User: The target is a SWIM-type domain-containing protein from mosquitoes (Culicidae), possibly just one domain of it.

Target sequence: LESLFGRALLERAIALVYGKQPIVLYQTPDGSASLAEVPGSKFATVYKVLPTINFCACESFRGWVLQQKRQPTCKHVLATKLALVLNRIQIESIPEDKLIVLKKQLVEDSLKRRVSSGH

Starting minibinder, 89 residues: QNVLELIYIFRAVKELAKDLIKSKKGKEKVGKKIMKLLEKARKVLEEIEEIEEEEDDDDEERERRIRELEEQAIDLMQQILDLMDEALA

Co-folded model of the target and the binder:
Amino acid sequence: LESLFGRALLERAIALVYGKQPIVLYQTPDGSASLAEVPGSKFATVYKVLPTINFCACESFRGWVLQQKRQPTCKHVLATKLALVLNRIQIESIPEDKLIVLKKQLVEDSLKRRVSSGH
Amino acid sequence: QNVLELIYIFRAVKELAKDLIKSKKGKEKVGKKIMKLLEKARKVLEEIEEIEEEEDDDDEERERRIRELEEQAIDLMQQILDLMDEALA
């Protein structure tokens, strides 16, 4: 893992996995759909991550991953994957309607940032 | 600028649309509209990728074509989100 992601990125992701605020996986009761929320640096901020897609709306993902292509992913995506593998993720079952709203918020945030950055 | 970002956003929109259709919140008529818009957006993104692979370096014309297609893809995805708002209301 270190050779694939680098020591600094791995350490930051591990800090999120073992941090005071848990990474939360929201899922439907049957587990067929899910979305993770990873704590941000600022109080009460979270980053939404789809476990199935390598994407995050954070500045590191846009800059280092997408634009400069110097990292394969950001710490939020990596932390989500590690938390799932290590079984250190807080699982919350929610209704399908609420999960759809969370995913829509992710998409809306991503599109709004894209338009703002393009100006 | 970066079609890869649009591709990732498109994949998220597609996943969201699939969830909506599965949940029956995307009533059959709204779901069909969403699927049509998804296919249009997919084709637009494919066209951008094809233009980026061209060896011709007439840069201003290629950049103009790409920007127009990026705007179309974003507009299509916004239309999908609007339909989801209607379905979730």

What does the site look like?

Advisor: A target helix presents hydrophobic I100, V107 and L111 among charged D97, K103, K104 and R114. Beside it lies a patch including F55, F61 and L66. The binder meets this surface with helices 1 and 3. All structures here are computed, and every statement about binding is a prediction from scoring a modeled interface, not a measurement.

User: Call the best design so far the template. Trial 1 is E15I, in helix 1. The binder's E15 hydrogen-bonds to target T52 and forms a salt bridge with K103. What happens?

Advisor: Predicted affinity is lower. I15 rests against target L50 and I53, but both polar links disappear, and several contacts shift elsewhere. A short, branched hydrophobic side chain may suit this partly polar spot poorly.

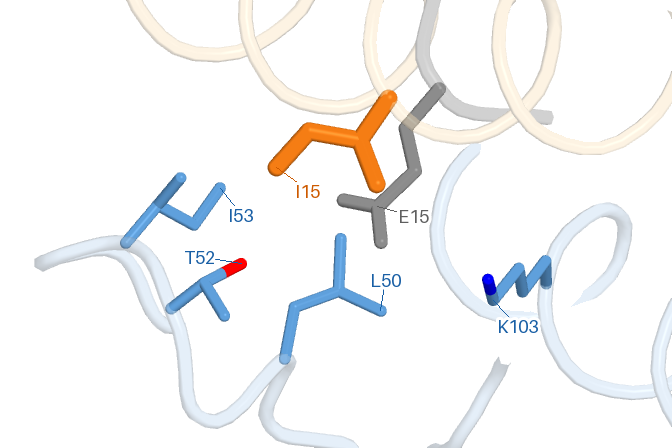
E15I beside target L50, T52, I53 and K103, with the old side chain gray, the new one orange and target residues blue. The close-ups each come from a single predicted structure, whose polar contacts are dashed; the text follows the consensus of the predictions, so the two can differ.

User: Trial 2 is Q1S, at the binder's N-terminus, where glutamine only grazes target Q67.

Advisor: It is superior by the score and becomes the template. S1 just brushes target L66, and binder K25 loses its salt bridge to D97. These contacts do not explain the gain.

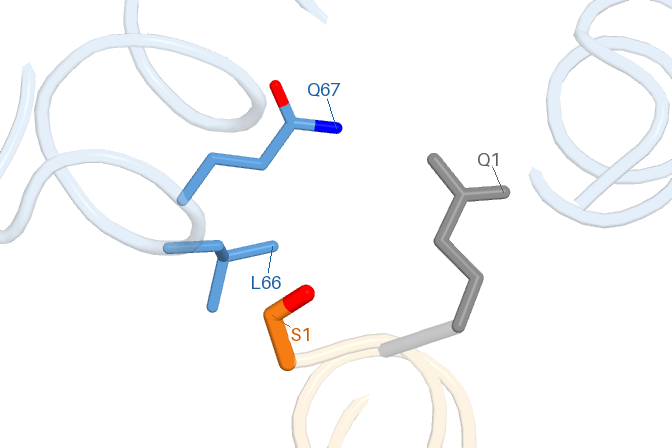
Q1S near target L66 and Q67, with the old binder laid onto the new pose.

User: Trial 3 is K24H, in the loop after helix 1. In the template, this lysine pairs with target D97.

Advisor: The mutation is predicted to boost binding and is kept. H24 has no lasting target contact, while distant binder N2 gains a hydrogen bond to the backbone of target L66. The benefit may be indirect, perhaps through how the helix sits.

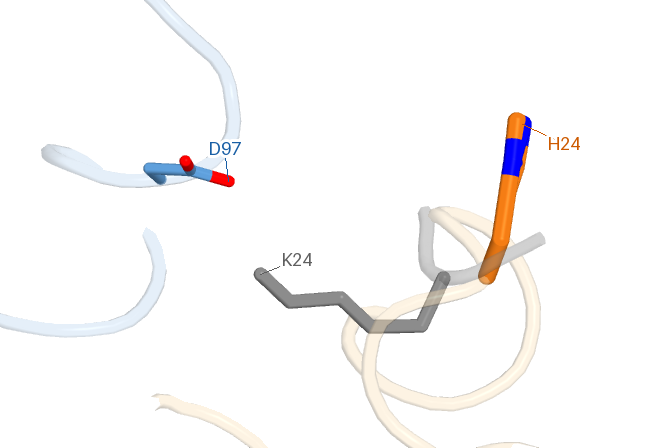
K24H beside target D97.

User: What about trial 4, E5Y? This helix 1 glutamate forms salt bridges with target R62 and R114 and lies against L66.

Advisor: Predicted affinity is about the same, so E5 stays. Y5 touches target F55, R62, L66, S110 and R114 and hydrogen-bonds to the S110 backbone, while binder N2 loses its hydrogen bond. The ring's broader packing probably just offsets the lost polar links.

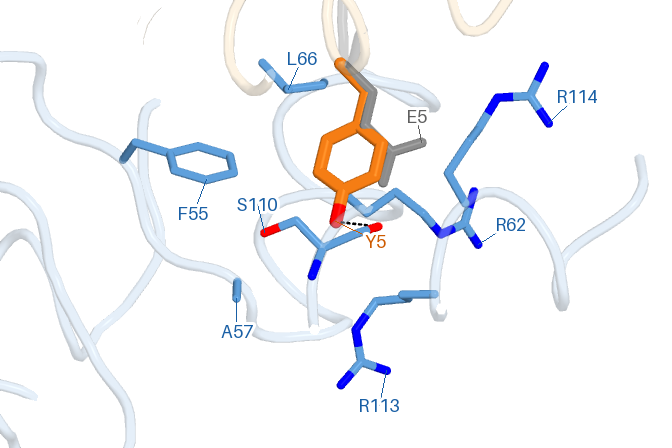
E5Y among target F55, R62, L66, S110 and R114.

User: Trial 5 is E5D, shortening the same acid between target R62 and R114.

Advisor: It ties with the template and is not adopted. D5 keeps both salt bridges but no longer reaches target L66, suggesting that this bit of packing matters little.

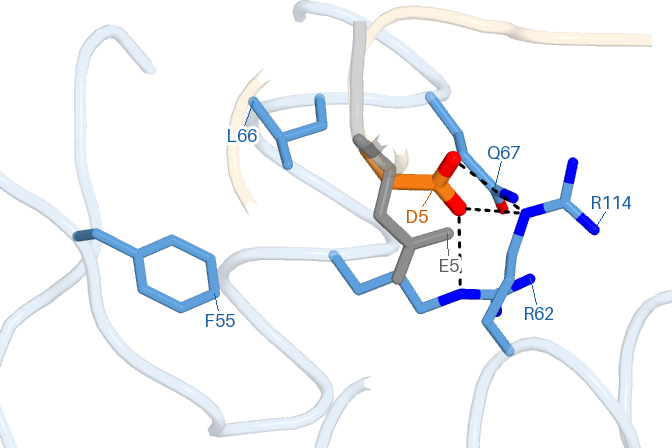
E5D with target R62, L66 and R114.

User: Trial 6 is K25N, at a binder loop position that now has no stable target contact.

Advisor: Predicted binding is essentially unchanged, and K25 remains. Asparagine finds no partner either, which is probably why the swap is neutral.

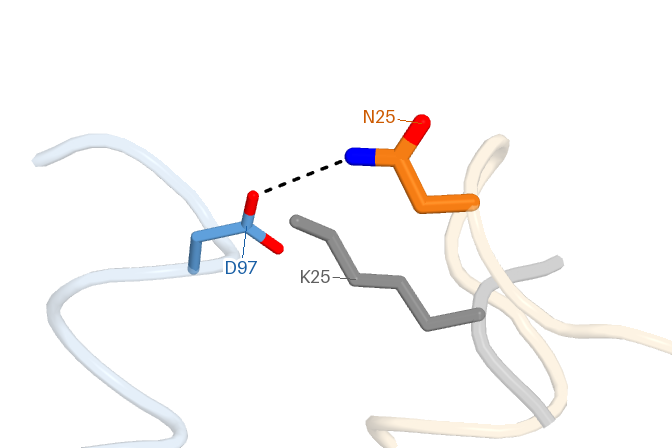
K25N near target D97.

User: Trial 7 is N2G/L16I/S23F. Near the binder's N-terminus, N2 touches target L66 and hydrogen-bonds to its backbone. In helix 1, L16 meets target I100, K103 and K104, and S23 meets E96.

Advisor: Predicted affinity is higher, and all three mutations enter the template. G2 only skims target R114, I16 retains K103 and K104, and F23 spreads across T28, E96 and I100. Binder H24 also gains a hydrogen bond to target D97, and helix 3 trades some contacts, with L88 reaching D97. The aromatic ring plausibly helps by covering more surface, but no mutation can be credited alone.

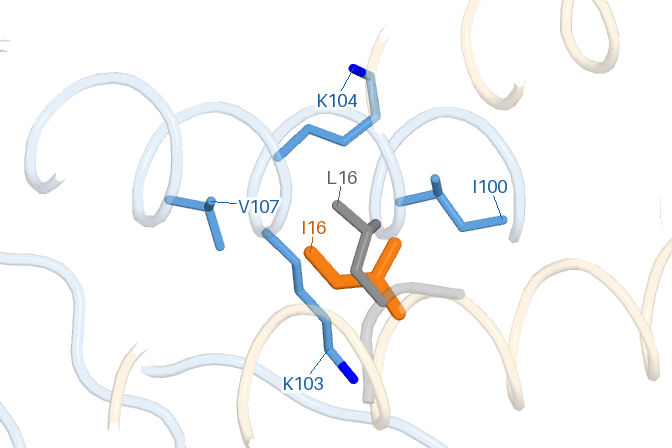
L16I with target I100, K103, K104 and V107.

User: Trial 8 is R11M. This helix 1 arginine makes only glancing contact with target I53.

Advisor: The two designs are level by the score, so R11 stays. M11 settles against target I53, while binder L20 loses touch with I100. Small packing gains and losses may cancel.

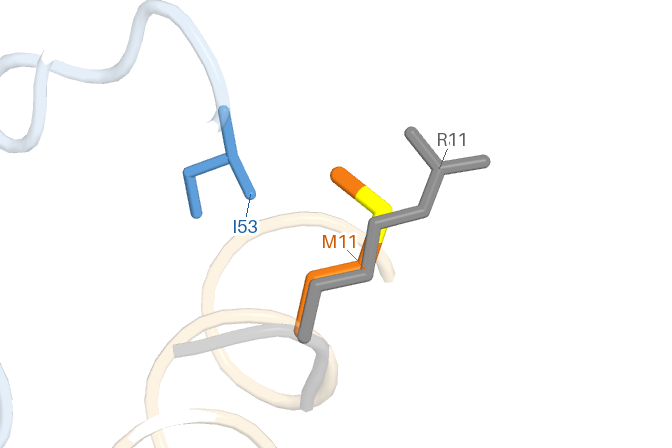
R11M beside target I53.

User: How does A12N fare in trial 9? The alanine, in helix 1, lightly touches target L50, I53 and V107.

Advisor: It is predicted to diminish binding and is dropped. N12 presses against target L50, F55 and L106, and the salt bridge from binder E15 to K103 is lost, along with some packing by binder I9 and I16. A larger, polar amide probably fits badly in this tight hydrophobic space.

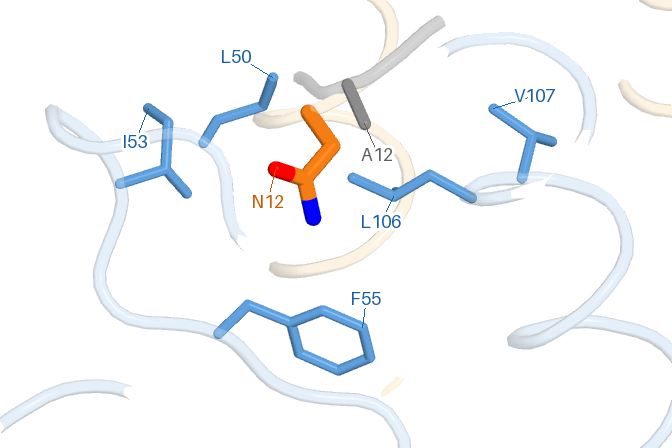
A12N among target L50, I53, F55, L106 and V107.

User: Trial 10 is G2Y, replacing the binder glycine that skims target R114.

Advisor: Predicted affinity hardly moves, and G2 is retained. Y2 lies against R114, but binder E5 loses its salt bridge to that arginine and Y8 loses target F61. The ring seems to exchange contacts without a net benefit.

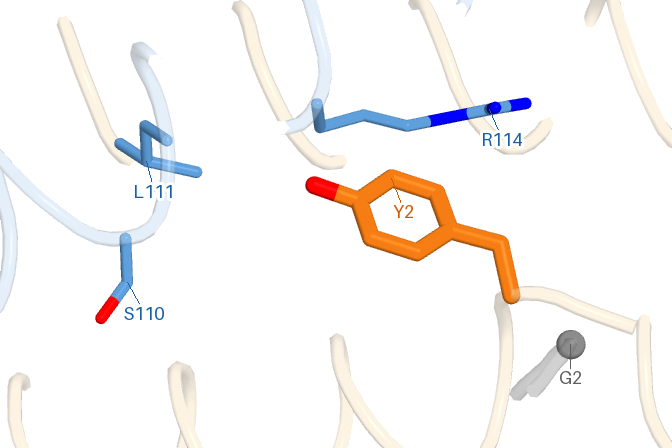
G2Y near target S110, L111 and R114.

User: Trial 11 is E15R. The binder's glutamate now touches target L50 as well as bonding to T52 and K103.

Advisor: It is comparable by the score, so the template stands. R15 leans on target L50 and I53 without either polar link, so those links appear dispensable here. Isoleucine makes similar contacts yet is inferior, although on an earlier template. A long, flexible side chain with a polar tip may be what this position prefers.

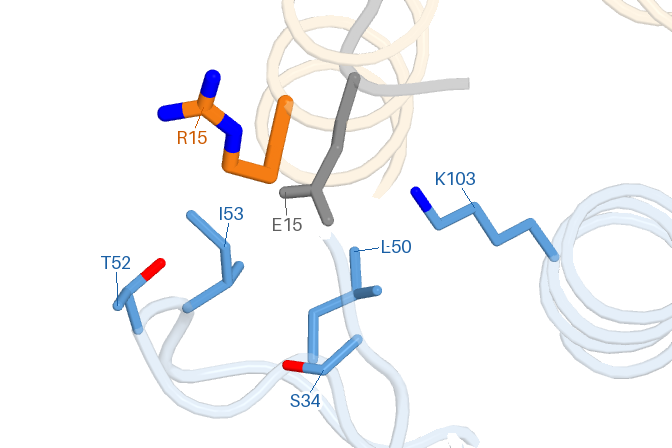
E15R with target S34, L50, T52, I53 and K103.

User: Trial 12 is A17S/G31H/I48A. Binder A17 is in helix 1, the others are in helix 2, and none consistently touches the target.

Advisor: There is no appreciable change in predicted affinity, and none is carried forward. The new residues also stay off the interface, which likely explains the tie.

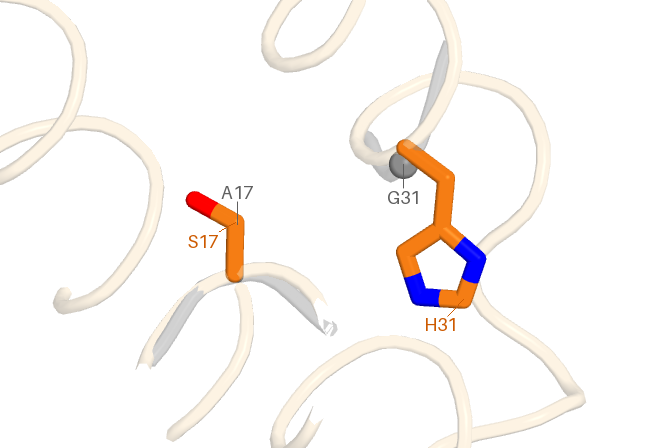
A17S and G31H, with no target residue close enough to be drawn.

User: Trial 13 is E15L/I16R/D19R, all in helix 1. Binder E15 contacts target L50, T52 and K103, I16 lies against K103 and K104, and D19 forms a salt bridge with K103.

Advisor: Predicted affinity is far lower, and the set is discarded. The binder takes a different pose, with L15 and R19 disengaged and R16 touching target I53 and hydrogen-bonding to the T52 backbone. Removing two acids and adding two arginines near the target's lysines probably causes repulsion, though the individual effects cannot be separated.

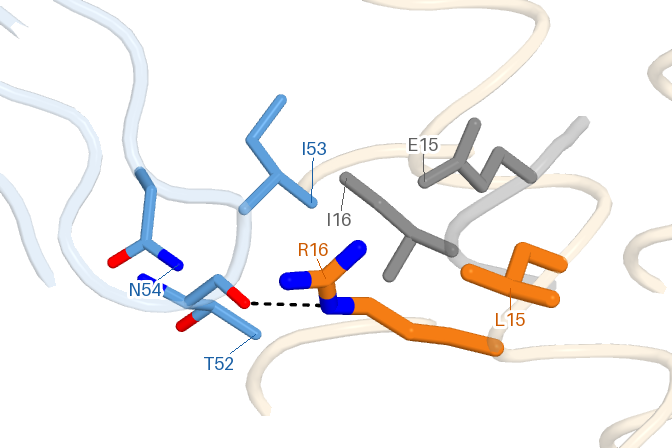
I16R and E15L near target T52, I53 and N54, with the old binder laid onto the new pose.

User: Trial 14 is L81A, in helix 3. The leucine sits against target V107 and has a backbone hydrogen bond with K104.

Advisor: This is far inferior by the score, so L81 stays. A81 scarcely reaches K104, and binder L88 loses its contact with that lysine. Alanine is probably too small to fill the space against the target helix.

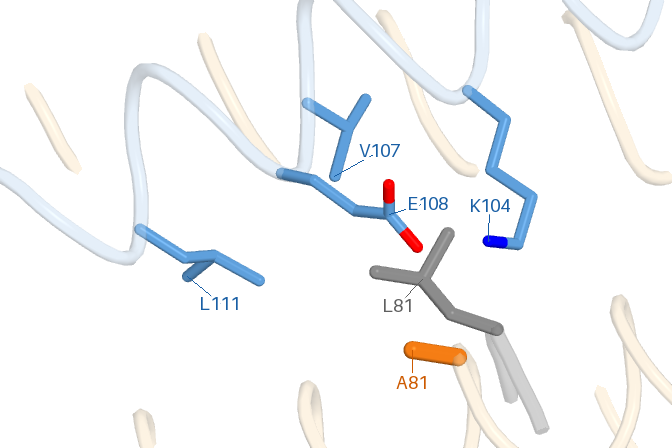
L81A facing target K104, V107, E108 and L111.

User: Trial 15 is E5D/L20V/F23N, along helix 1. Binder E5 contacts target R62, R114 and L66, L20 touches I100, and F23 covers T28, E96 and I100.

Advisor: The combination is predicted to diminish binding greatly and is not kept. D5 pairs only with R114, V20 still touches I100, and N23 retains only E96. Since E5D alone is neutral on an earlier template, reduced hydrophobic cover around target I100 is the likelier cause, but L20V and F23N are not tested separately.

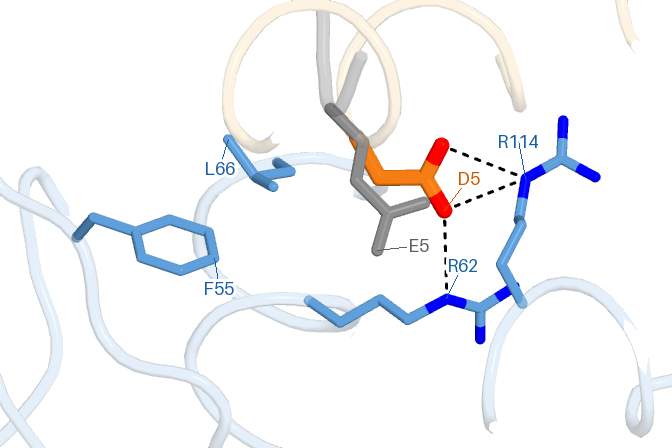
E5D with target F55, R62, L66 and R114.

User: Trial 16 is L88E, near the end of helix 3, where leucine nestles against target D97, I100 and K104.

Advisor: Predicted affinity is much lower, and L88 stays. E88 makes only faint contact with target I100 and V101. The acid likely gives up hydrophobic packing and may also be repelled by target D97.

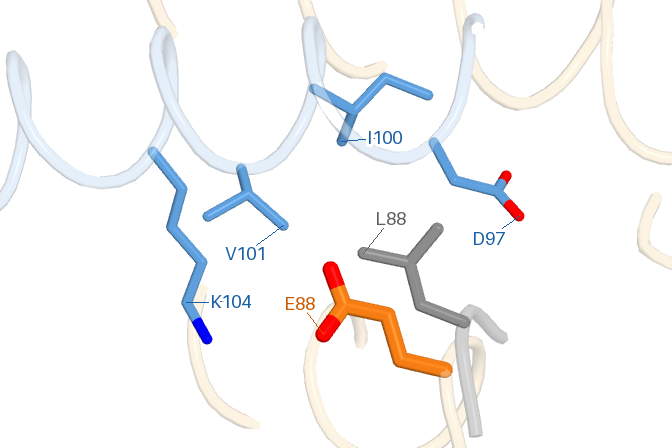
L88E near target D97, I100, V101 and K104.

User: Which design is best overall?

Advisor: The template from trial 7, carrying Q1S/N2G/L16I/S23F/K24H. It is far superior to the start by the score, and its interface is predicted with confidence.

Final sequence: SGVLELIYIFRAVKEIAKDLIKFHKGKEKVGKKIMKLLEKARKVLEEIEEIEEEEDDDDEERERRIRELEEQAIDLMQQILDLMDEALA

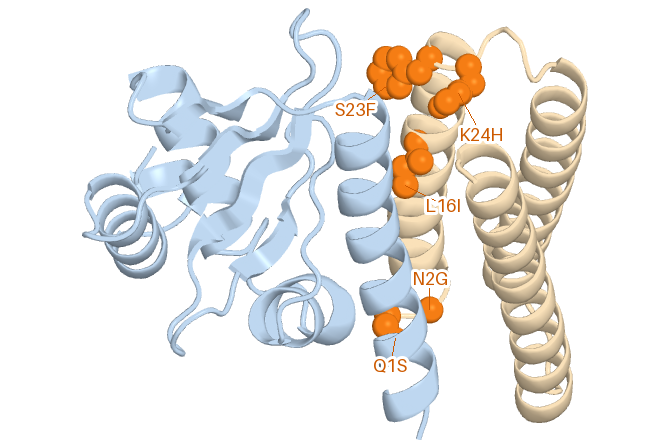
The final complex, with the target pale blue, the binder pale orange and side chains that differ from the start as orange spheres.

User: What does this target want from a binder?

Advisor: The predictions favor substantial hydrophobic side chains along the target helix from I100 to L111. Binder L81 and L88 have the clearest support, from single mutations. I16, L20 and aromatic F23 extend that packing, though their evidence comes from combined changes. Binder I9 and V13 also line this helix, and Y8 covers target F55, F61 and L66, but these three are untested.

Around that core, the favored design sets acids opposite the target's basic residues: E5 by R62 and R114, and E15 and D19 by K103. There is some latitude, since position 5 tolerates aspartate or tyrosine and position 15 tolerates arginine. Position 12 appears to suit a small, nonpolar residue.

The predictions argue against shrinking L81, putting an acid at 88, placing asparagine at 12 or isoleucine at 15, trimming positions 20 and 23 together, and clustering positive charge opposite target K103 and K104.